Mutating a nanobody against an archaeal DUF3194 protein

The nanobody covered a helical surface of a DUF3194 domain-containing protein from a Candidatus Bathyarchaeota archaeon, where leucines and a tyrosine lay among glutamates. All structures and binding changes were computed, and none was confirmed by measurement.

Target: MEKSLPELTPERLEEICLLAEEAARNYVLSRFPAKRVENLNVIVETSVEEQLNITVEVELTLSPLMREADAKKVADEAVKHAFAEVEKYLRELK

Starting nanobody: QVQLVESGGGLVQPGRSLRLSCAASGYGGSIPIMAWYRQAPGKQRELVASILYTGSPNYADSVKGRFTISRDNGKNTVYLQMNSLKPEDTAVYYCNVNFKDYWGQGTQVTVSS

Backbone model:
């Protein structure tokens, strides 16, 4: 049975963005120690028109001894993880 | 108006354990992020650990392997299991919701021989 969508006040939208950002950050730090992460920037945007739209971008730079392809792969995985976390949270809201 | 009540602090010898609890009330619905901060005398308040609604945690380097954060979503309560305590862990511990600048009274943890 499908649950109704929660009320999406500006405060709730901010909390969703914070959750997405922190989920992406936690994912990256679960893959690499913080000392190996030279830059991590997570940009989350939301909009609500007919439905909730979320974009997540992860900019990740690892220490020079790491391959650039590894940073790209982990950044992409972090985005997917952030979406999964937000979806789970939204399912539990009433 | 979210209200935060921390408990479980105390005076313990180095190497011992404490478990902190914090109940959050007055929040409408499920809390996406809960966290523990601490503040030692003369220092800035610092993040110790955070935990997402789904149970995903993050820890400051100084406490990794010794502290475990957990939460009970049904009670909007966050916990901090502190093992192998050191004198440098002495501080007032505060829980937090969504990294907002809003704080309860905190609970004192003192680690001294």
């Amino acid at each position: 049975m499908e649950k109704s969508l929660p009320e999406l006040t500006p405060e709730r939208l901010e909390e969703i963005c914070l959750l997405a950002e922190e989920a992406a950050r936690n994912y990256v730090l679960s893959r690499f120690p913080a000392k190996r992460v030279e830059n991590l920037n997570v940009i989350v945007e939301t909009s609500v028109e007919e439905q909730l739209n979320i974009t997540v971008e992860v900019e990740l730079t690892l220490s020079p001894l790491m391959r650039e392809a590894d940073a790209k792969k982990v950044a992409d995985e972090a985005v997917k993880h952030a979406f999964a976390e937000v979806e789970k949270y939204l399912r539990e809201l009433k | 108006q979210v209200q935060l009540v921390e408990s479980g602090g105390g005076l313990v010898q180095p190497g011992r354990s404490l478990r902190l609890s914090c109940a959050a009330s007055g929040y409408g619905g499920s809390i996406p992020i809960m966290a523990w901060y601490r503040q030692a005398p003369g220092k800035q308040r610092e993040l110790v650990a955070s935990i997402l609604y789904t149970g995903s945690p993050n820890y400051a380097d100084s406490v990794k392997g010794r502290f475990t954060i957990s939460r009970d979503n049904g009670k909007n309560t966050v916990y901090l299991q502190m093992n192998s305590l050191k004198p440098e862990d002495t501080a007032v511990y505060y829980c937090n919701v969504n990294f907002k600048d809003y704080w309860g009274q905190g609970t004192q943890v003192t680690v001294s021989s």

Numbering ran sequentially along each chain, without an antibody scheme. All mutations were in the nanobody, and each variant was compared with its parent, the best design up to that point.

N98R replaced a CDR3 asparagine that hydrogen-bonded to target Glu15 and lay against Leu18. It left predicted binding about where it was. Arginine formed a salt bridge with target Glu22, but the bond to Glu15 and CDR1 backbone bonds to Arg12 and Tyr89 disappeared, perhaps cancelling the gain. The parent was retained.

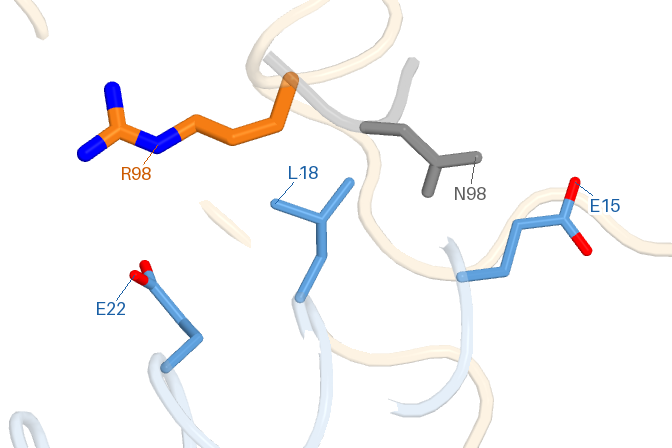
N98R beside target Glu15, Leu18 and Glu22, with the old side chain gray, the new one orange and target residues blue. Each close-up shows one of several predicted models, with close polar atoms joined by dashes; the text follows the consensus of the predictions, so the two can differ.

I31P+I33K+N98D+F99D changed Asn98, an isoleucine grazing target Tyr89, and Ile33 and Phe99, which both covered target Leu18 and Glu22. Predicted association was strongly disfavored, and the parent stayed. No reliable pose emerged. Placing charges over leucine and aspartates near glutamates was a plausible cause.

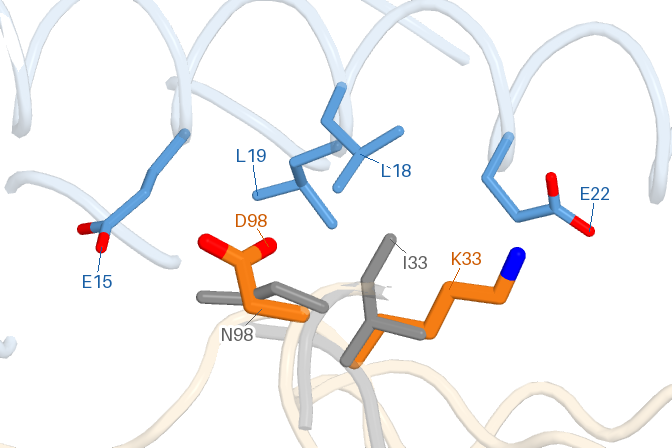
I33K and N98D, overlaid on the parent's pose, with target Glu15, Leu18, Leu19 and Glu22.

L52N+Y53N+N58L+N98L altered Asn98 and three CDR2 residues: Leu52 rested on target Leu19, Glu22 and Ala23, Tyr53 on Tyr89 and Glu92, and Asn58 lay at the rim. The set appeared to impair modelled binding severely and was dropped. The pose was uncertain, possibly because asparagines could not replace the large nonpolar surfaces.

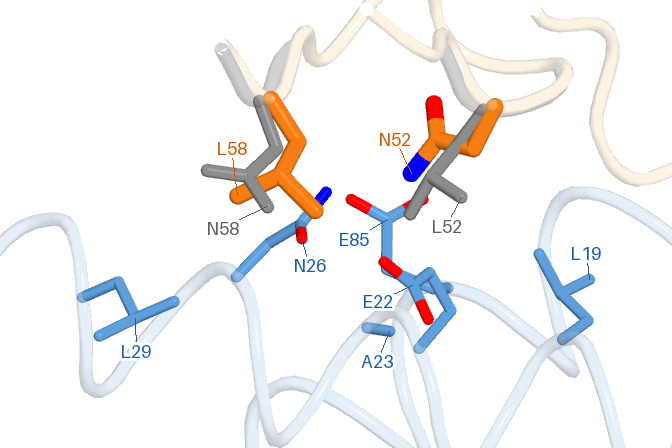
L52N and N58L, overlaid on the parent's pose, with target Leu19, Glu22, Ala23, Asn26, Leu29 and Glu85.

Y53K exchanged only the ring lying against target Tyr89 and Glu92. Predicted binding went down sharply, and lysine was rejected. No dependable pose remained, suggesting that ring packing mattered more here than a charge complementary to Glu92.

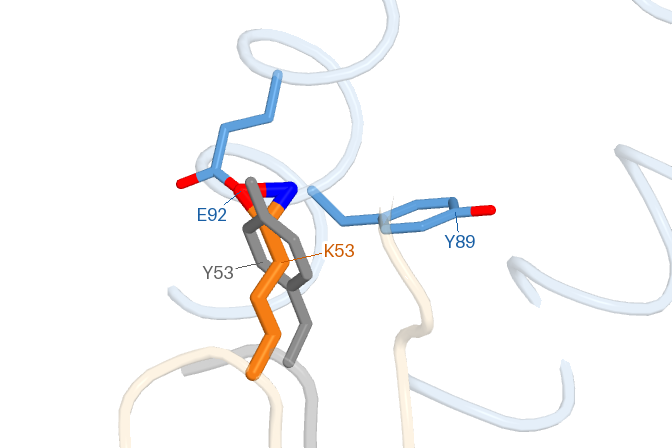
Y53K with target Tyr89 and Glu92.

I33Y enlarged the CDR1 residue seated on target Leu18, Leu19 and Glu22. Predicted binding dropped, so isoleucine stayed. Tyrosine touched only Glu22, its ring apparently fitting the two leucines less well than a compact, branched chain.

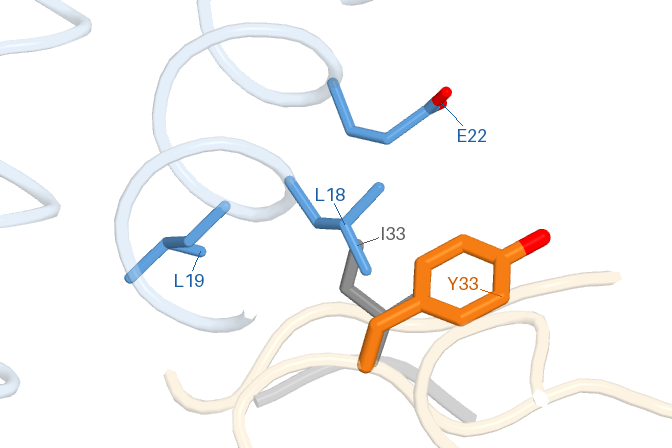
I33Y with target Leu18, Leu19 and Glu22.

F99Y added a hydroxyl to the CDR3 ring covering target Leu18 and Glu22. It shifted predicted binding favorably and gave a new parent. Tyr99 left Leu18 but hydrogen-bonded to Glu22. Nanobody Ser56 also bonded to target Glu85 and Thr54 settled against Tyr89, while a few other contacts lapsed, so the benefit may have been spread across the interface.

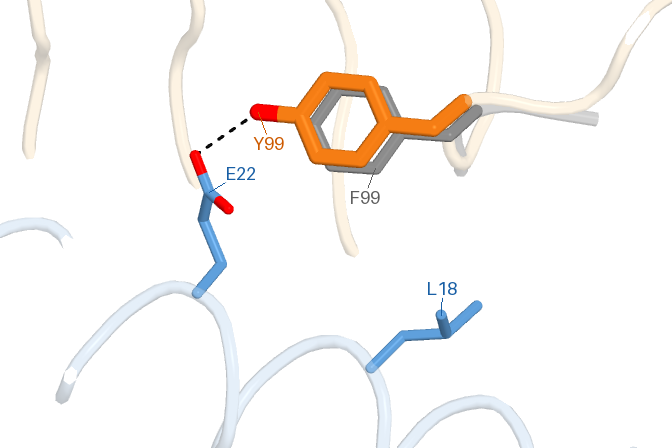
F99Y with target Leu18 and Glu22.

Y99I removed that ring and its bond to target Glu22. Predicted association was on par with the parent, which was kept. Isoleucine packed against Leu18 and Glu22, although nanobody Lys100 lost its salt bridge to target Glu14. Nonpolar packing seemed able to substitute for the hydrogen bond.

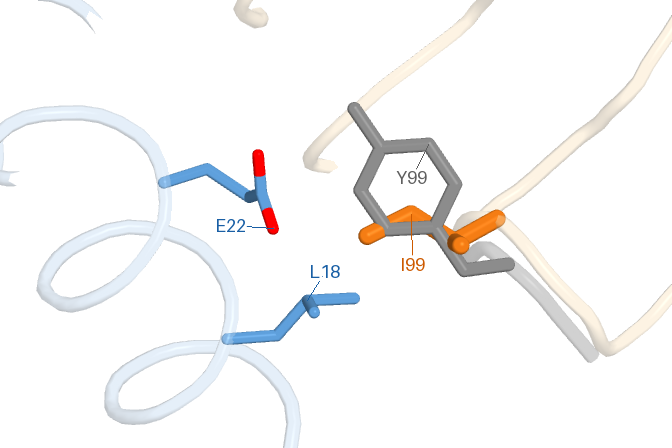
Y99I with target Leu18 and Glu22.

Y99E replaced the same partner of target Glu22 with an acid. It appeared to impair modelled binding greatly and was discarded. Glutamate reached Leu18 but sat close to Glu22, and repulsion between the carboxylates was the likely cost.

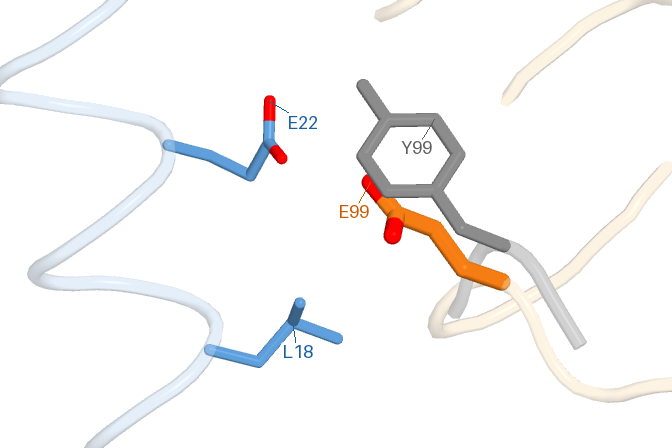
Y99E with target Leu18 and Glu22.

G29W+S50H+T54Y+K100S changed two marginal residues, near target Arg12 and Glu22, together with Thr54, bonded to target Glu85 and Lys88, and Lys100, paired with Glu14. Predicted binding went far down, and the parent stood. Without a credible pose, crowding by the larger side chains could not be distinguished from the loss of polar bonds.

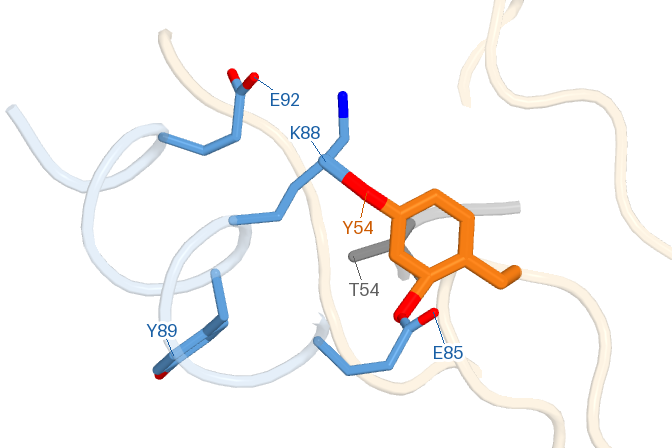
T54Y with target Glu85, Lys88, Tyr89 and Glu92.

S30I+I33L+L52Y+Y99R altered a serine whose backbone bonded to target Tyr89 and three residues gathered around target Glu22. Predicted binding fell steeply, and none was kept. The model found no settled pose, leaving the cause unresolved.

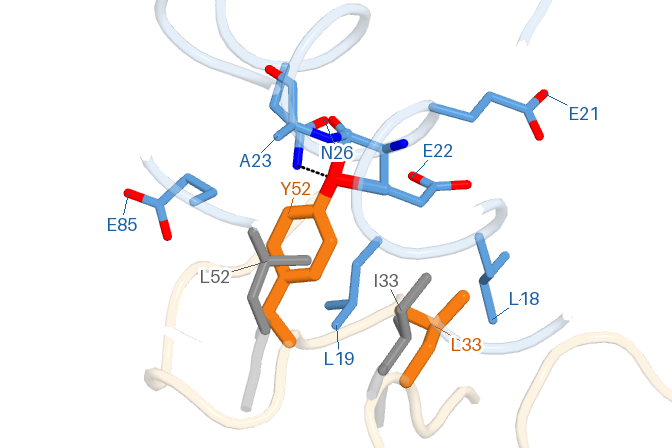
L52Y and I33L with target Leu18, Leu19, Glu21, Glu22, Ala23, Asn26 and Glu85.

S30G removed the side chain of that CDR1 serine beside target Tyr89. It shifted predicted binding favorably and was carried forward. The backbone bond survived, and nanobody Tyr53 now reached target Leu93. Glycine, being small and flexible, may have let the loops seat more closely.

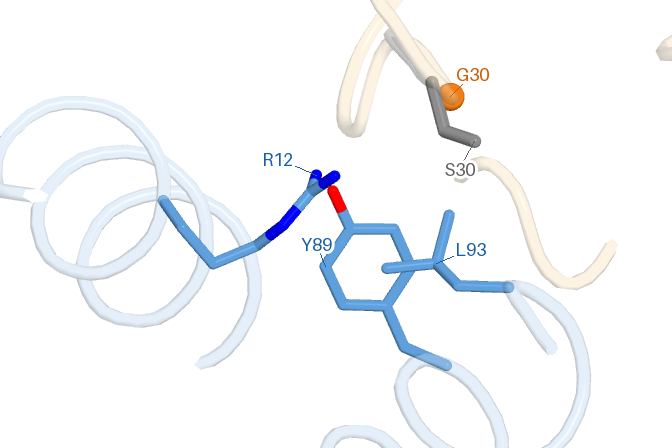
S30G with target Arg12, Tyr89 and Leu93.

G30T+T54S+N98G+K100R changed the glycine bonded to target Tyr89, the threonine touching Glu85, Lys88 and Tyr89, the asparagine on Leu18 and the lysine paired with Glu14. Predicted association was disfavored, and the parent remained. The pose shifted, and nanobody Arg100 paired with target Glu15. Ser54 held only Glu85, Gly98 made no lasting contact, and Tyr53 left target Glu92 and Leu93. The lost packing probably outweighed the new contacts.

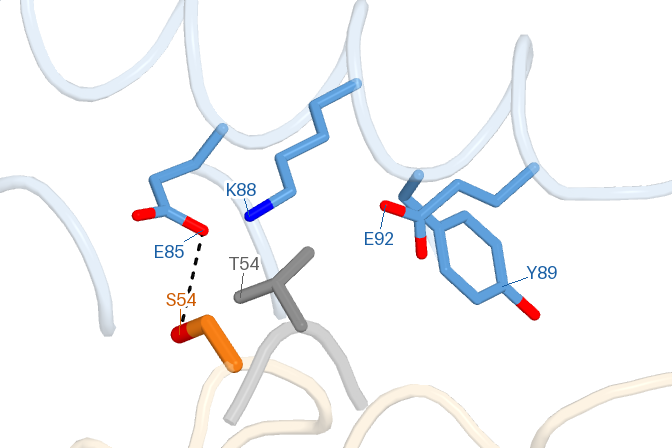
T54S with target Glu85, Lys88, Tyr89 and Glu92.

Y27F+P32I+L52I+Y99G altered the tyrosines bonded to target Glu15 and Glu22, the proline lying on Glu15, Leu19 and Tyr89, and the leucine on Glu22 and Ala23. The set appeared to impair modelled binding severely and was abandoned. No trustworthy pose resulted, perhaps because hydrogen bonding and loop shape were disturbed together.

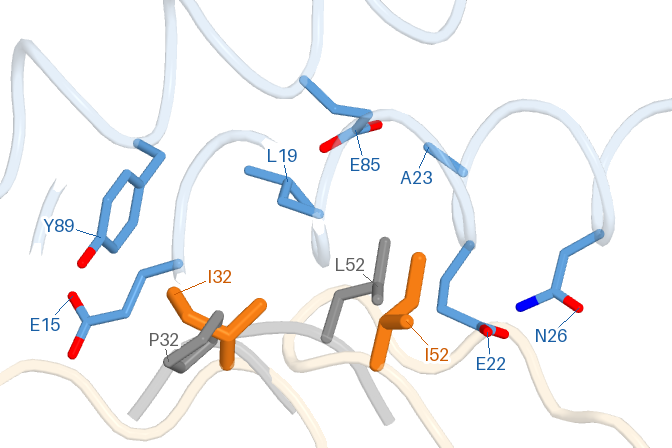
P32I and L52I with target Glu15, Leu19, Glu22, Ala23, Asn26, Glu85 and Tyr89.

G29S+L52F+N98R+K100G changed a glycine skirting target Arg12, the leucine on Glu22 and Ala23, the asparagine on Leu18 and the lysine paired with Glu14. Predicted binding went up, and all four passed into the new parent. Phe52 extended its packing to target Leu19 and Glu85, while Arg98 lay on Leu18 and formed a salt bridge with Glu22. Nanobody Tyr99 switched from Glu22 to Glu14, which position 100 had vacated, and the Gly30 backbone bonded to target Arg12. Broader packing and rearranged polar pairs may both have helped, but no single mutation could be credited; N98R alone had been neutral in the starting design.

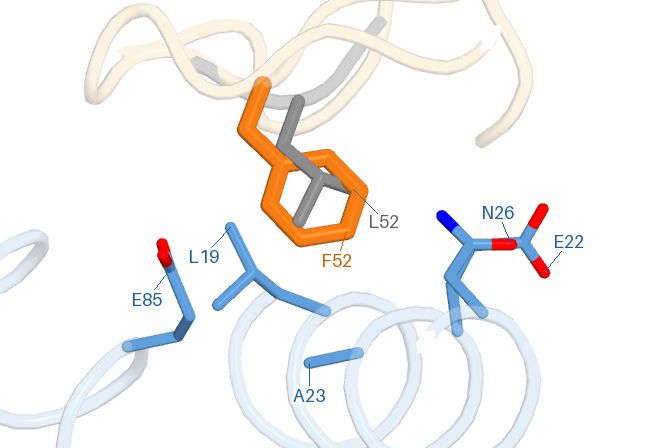
L52F with target Leu19, Glu22, Ala23, Asn26 and Glu85.

Y27W+S29P+I33L+S56A replaced the hydrogen-bond partners of target Glu15 and Glu85, the serine near Arg12 and the isoleucine on Leu18 and Glu22. Predicted binding dropped heavily, so the parent was retained. The pose was unreliable; lost hydroxyls or a proline-constrained CDR1 could have been responsible.

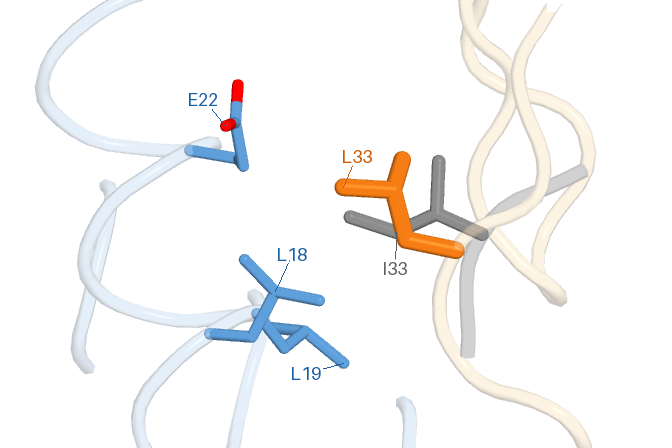
I33L with target Leu18, Leu19 and Glu22.

F52L+Y53R+T54S+Y99R changed the CDR2 stretch spanning target Leu19, Ala23, Glu85, Lys88 and Tyr89, plus the tyrosine bonded to Glu14. It shifted predicted binding very unfavorably and was rejected. No convincing pose formed, consistent with a need for aromatic packing in CDR2.

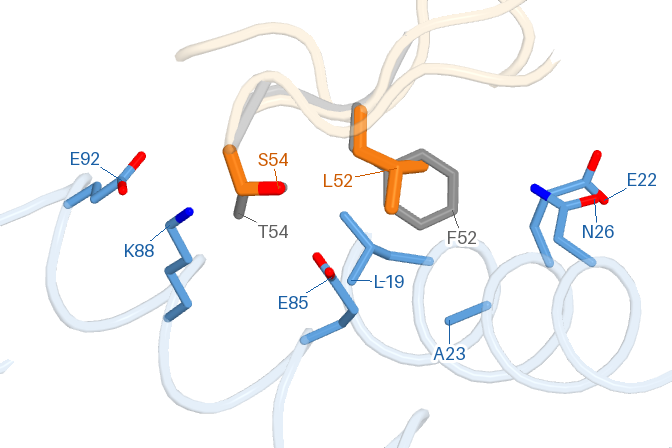
F52L and T54S, overlaid on the parent's pose, with target Leu19, Glu22, Ala23, Asn26, Glu85, Lys88 and Glu92.

Y53F removed the hydroxyl from the ring on target Tyr89, Glu92 and Leu93. Predicted association was on par with the parent, and tyrosine stayed. Phenylalanine kept the same contacts, implying that the ring did the work.

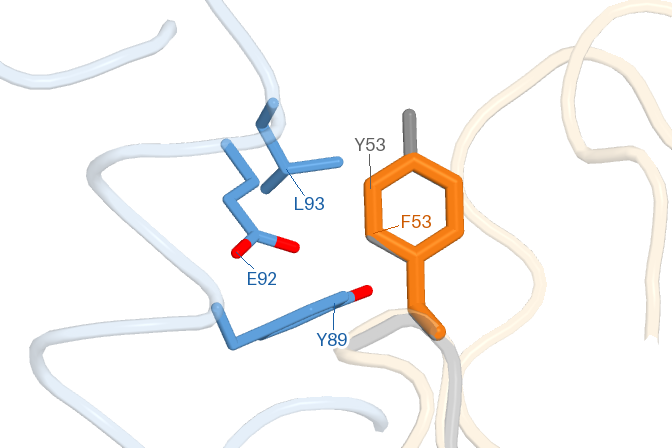
Y53F with target Tyr89, Glu92 and Leu93.

S29G+F52L+Y53R+Y99R altered the serine near target Arg12, both CDR2 rings, which covered Leu19 and Tyr89 among others, and the tyrosine on Glu14 and Glu15. The set appeared to impair modelled binding greatly and was not kept. Arg99 formed salt bridges with target Glu14 and Glu15, but Leu52 lost Leu19, Arg53 touched only Tyr89, and nanobody Tyr27 left Glu15. The new charge pairs apparently could not repay these losses.

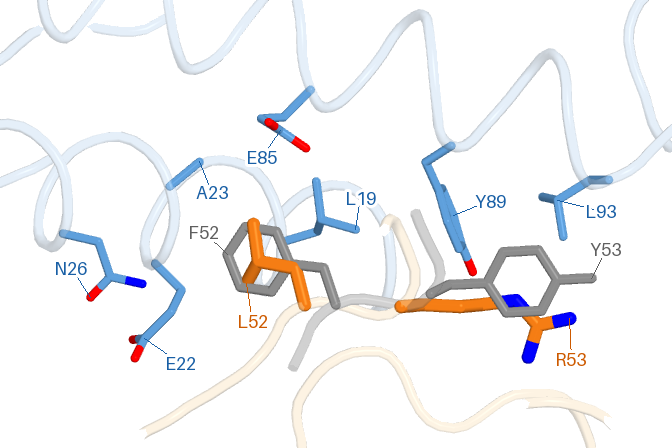
F52L and Y53R with target Leu19, Glu22, Ala23, Asn26, Glu85, Tyr89 and Leu93.

The best design overall carried G29S+S30G+L52F+N98R+F99Y+K100G. It was predicted to bind far better than the starting nanobody, with a confidently modelled interface.

Final nanobody: QVQLVESGGGLVQPGRSLRLSCAASGYGSGIPIMAWYRQAPGKQRELVASIFYTGSPNYADSVKGRFTISRDNGKNTVYLQMNSLKPEDTAVYYCNVRYGDYWGQGTQVTVSS

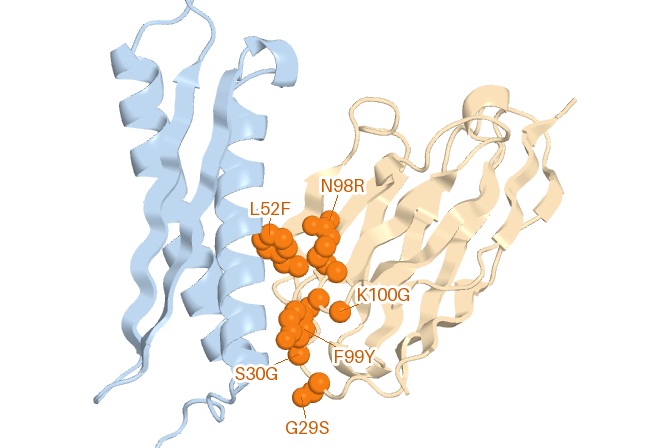
The final complex, with the target pale blue, the nanobody pale orange and side chains that differ from the start as orange spheres.

The predictions favored a binder that covered the target's nonpolar patches and met the surrounding glutamates with hydroxyls or a well-placed positive charge. Single mutations supported a compact, branched residue at nanobody position 33 over target Leu18, an aromatic ring at 53 against Tyr89 and Leu93, glycine at 30, and tyrosine or isoleucine at 99. Phe52 over target Leu19 and Ala23, and Arg98 against Glu22, were favored only as part of a combination. Nanobody Tyr27 and Pro32 at target Glu15, and Thr54 and Ser56 at Glu85, also carried the modelled interface but were never tested singly. The predictions argued against an acid beside target Glu22, a bulky ring at nanobody position 33, and trading the ring at 53 for a positive charge, however acidic the surface looked.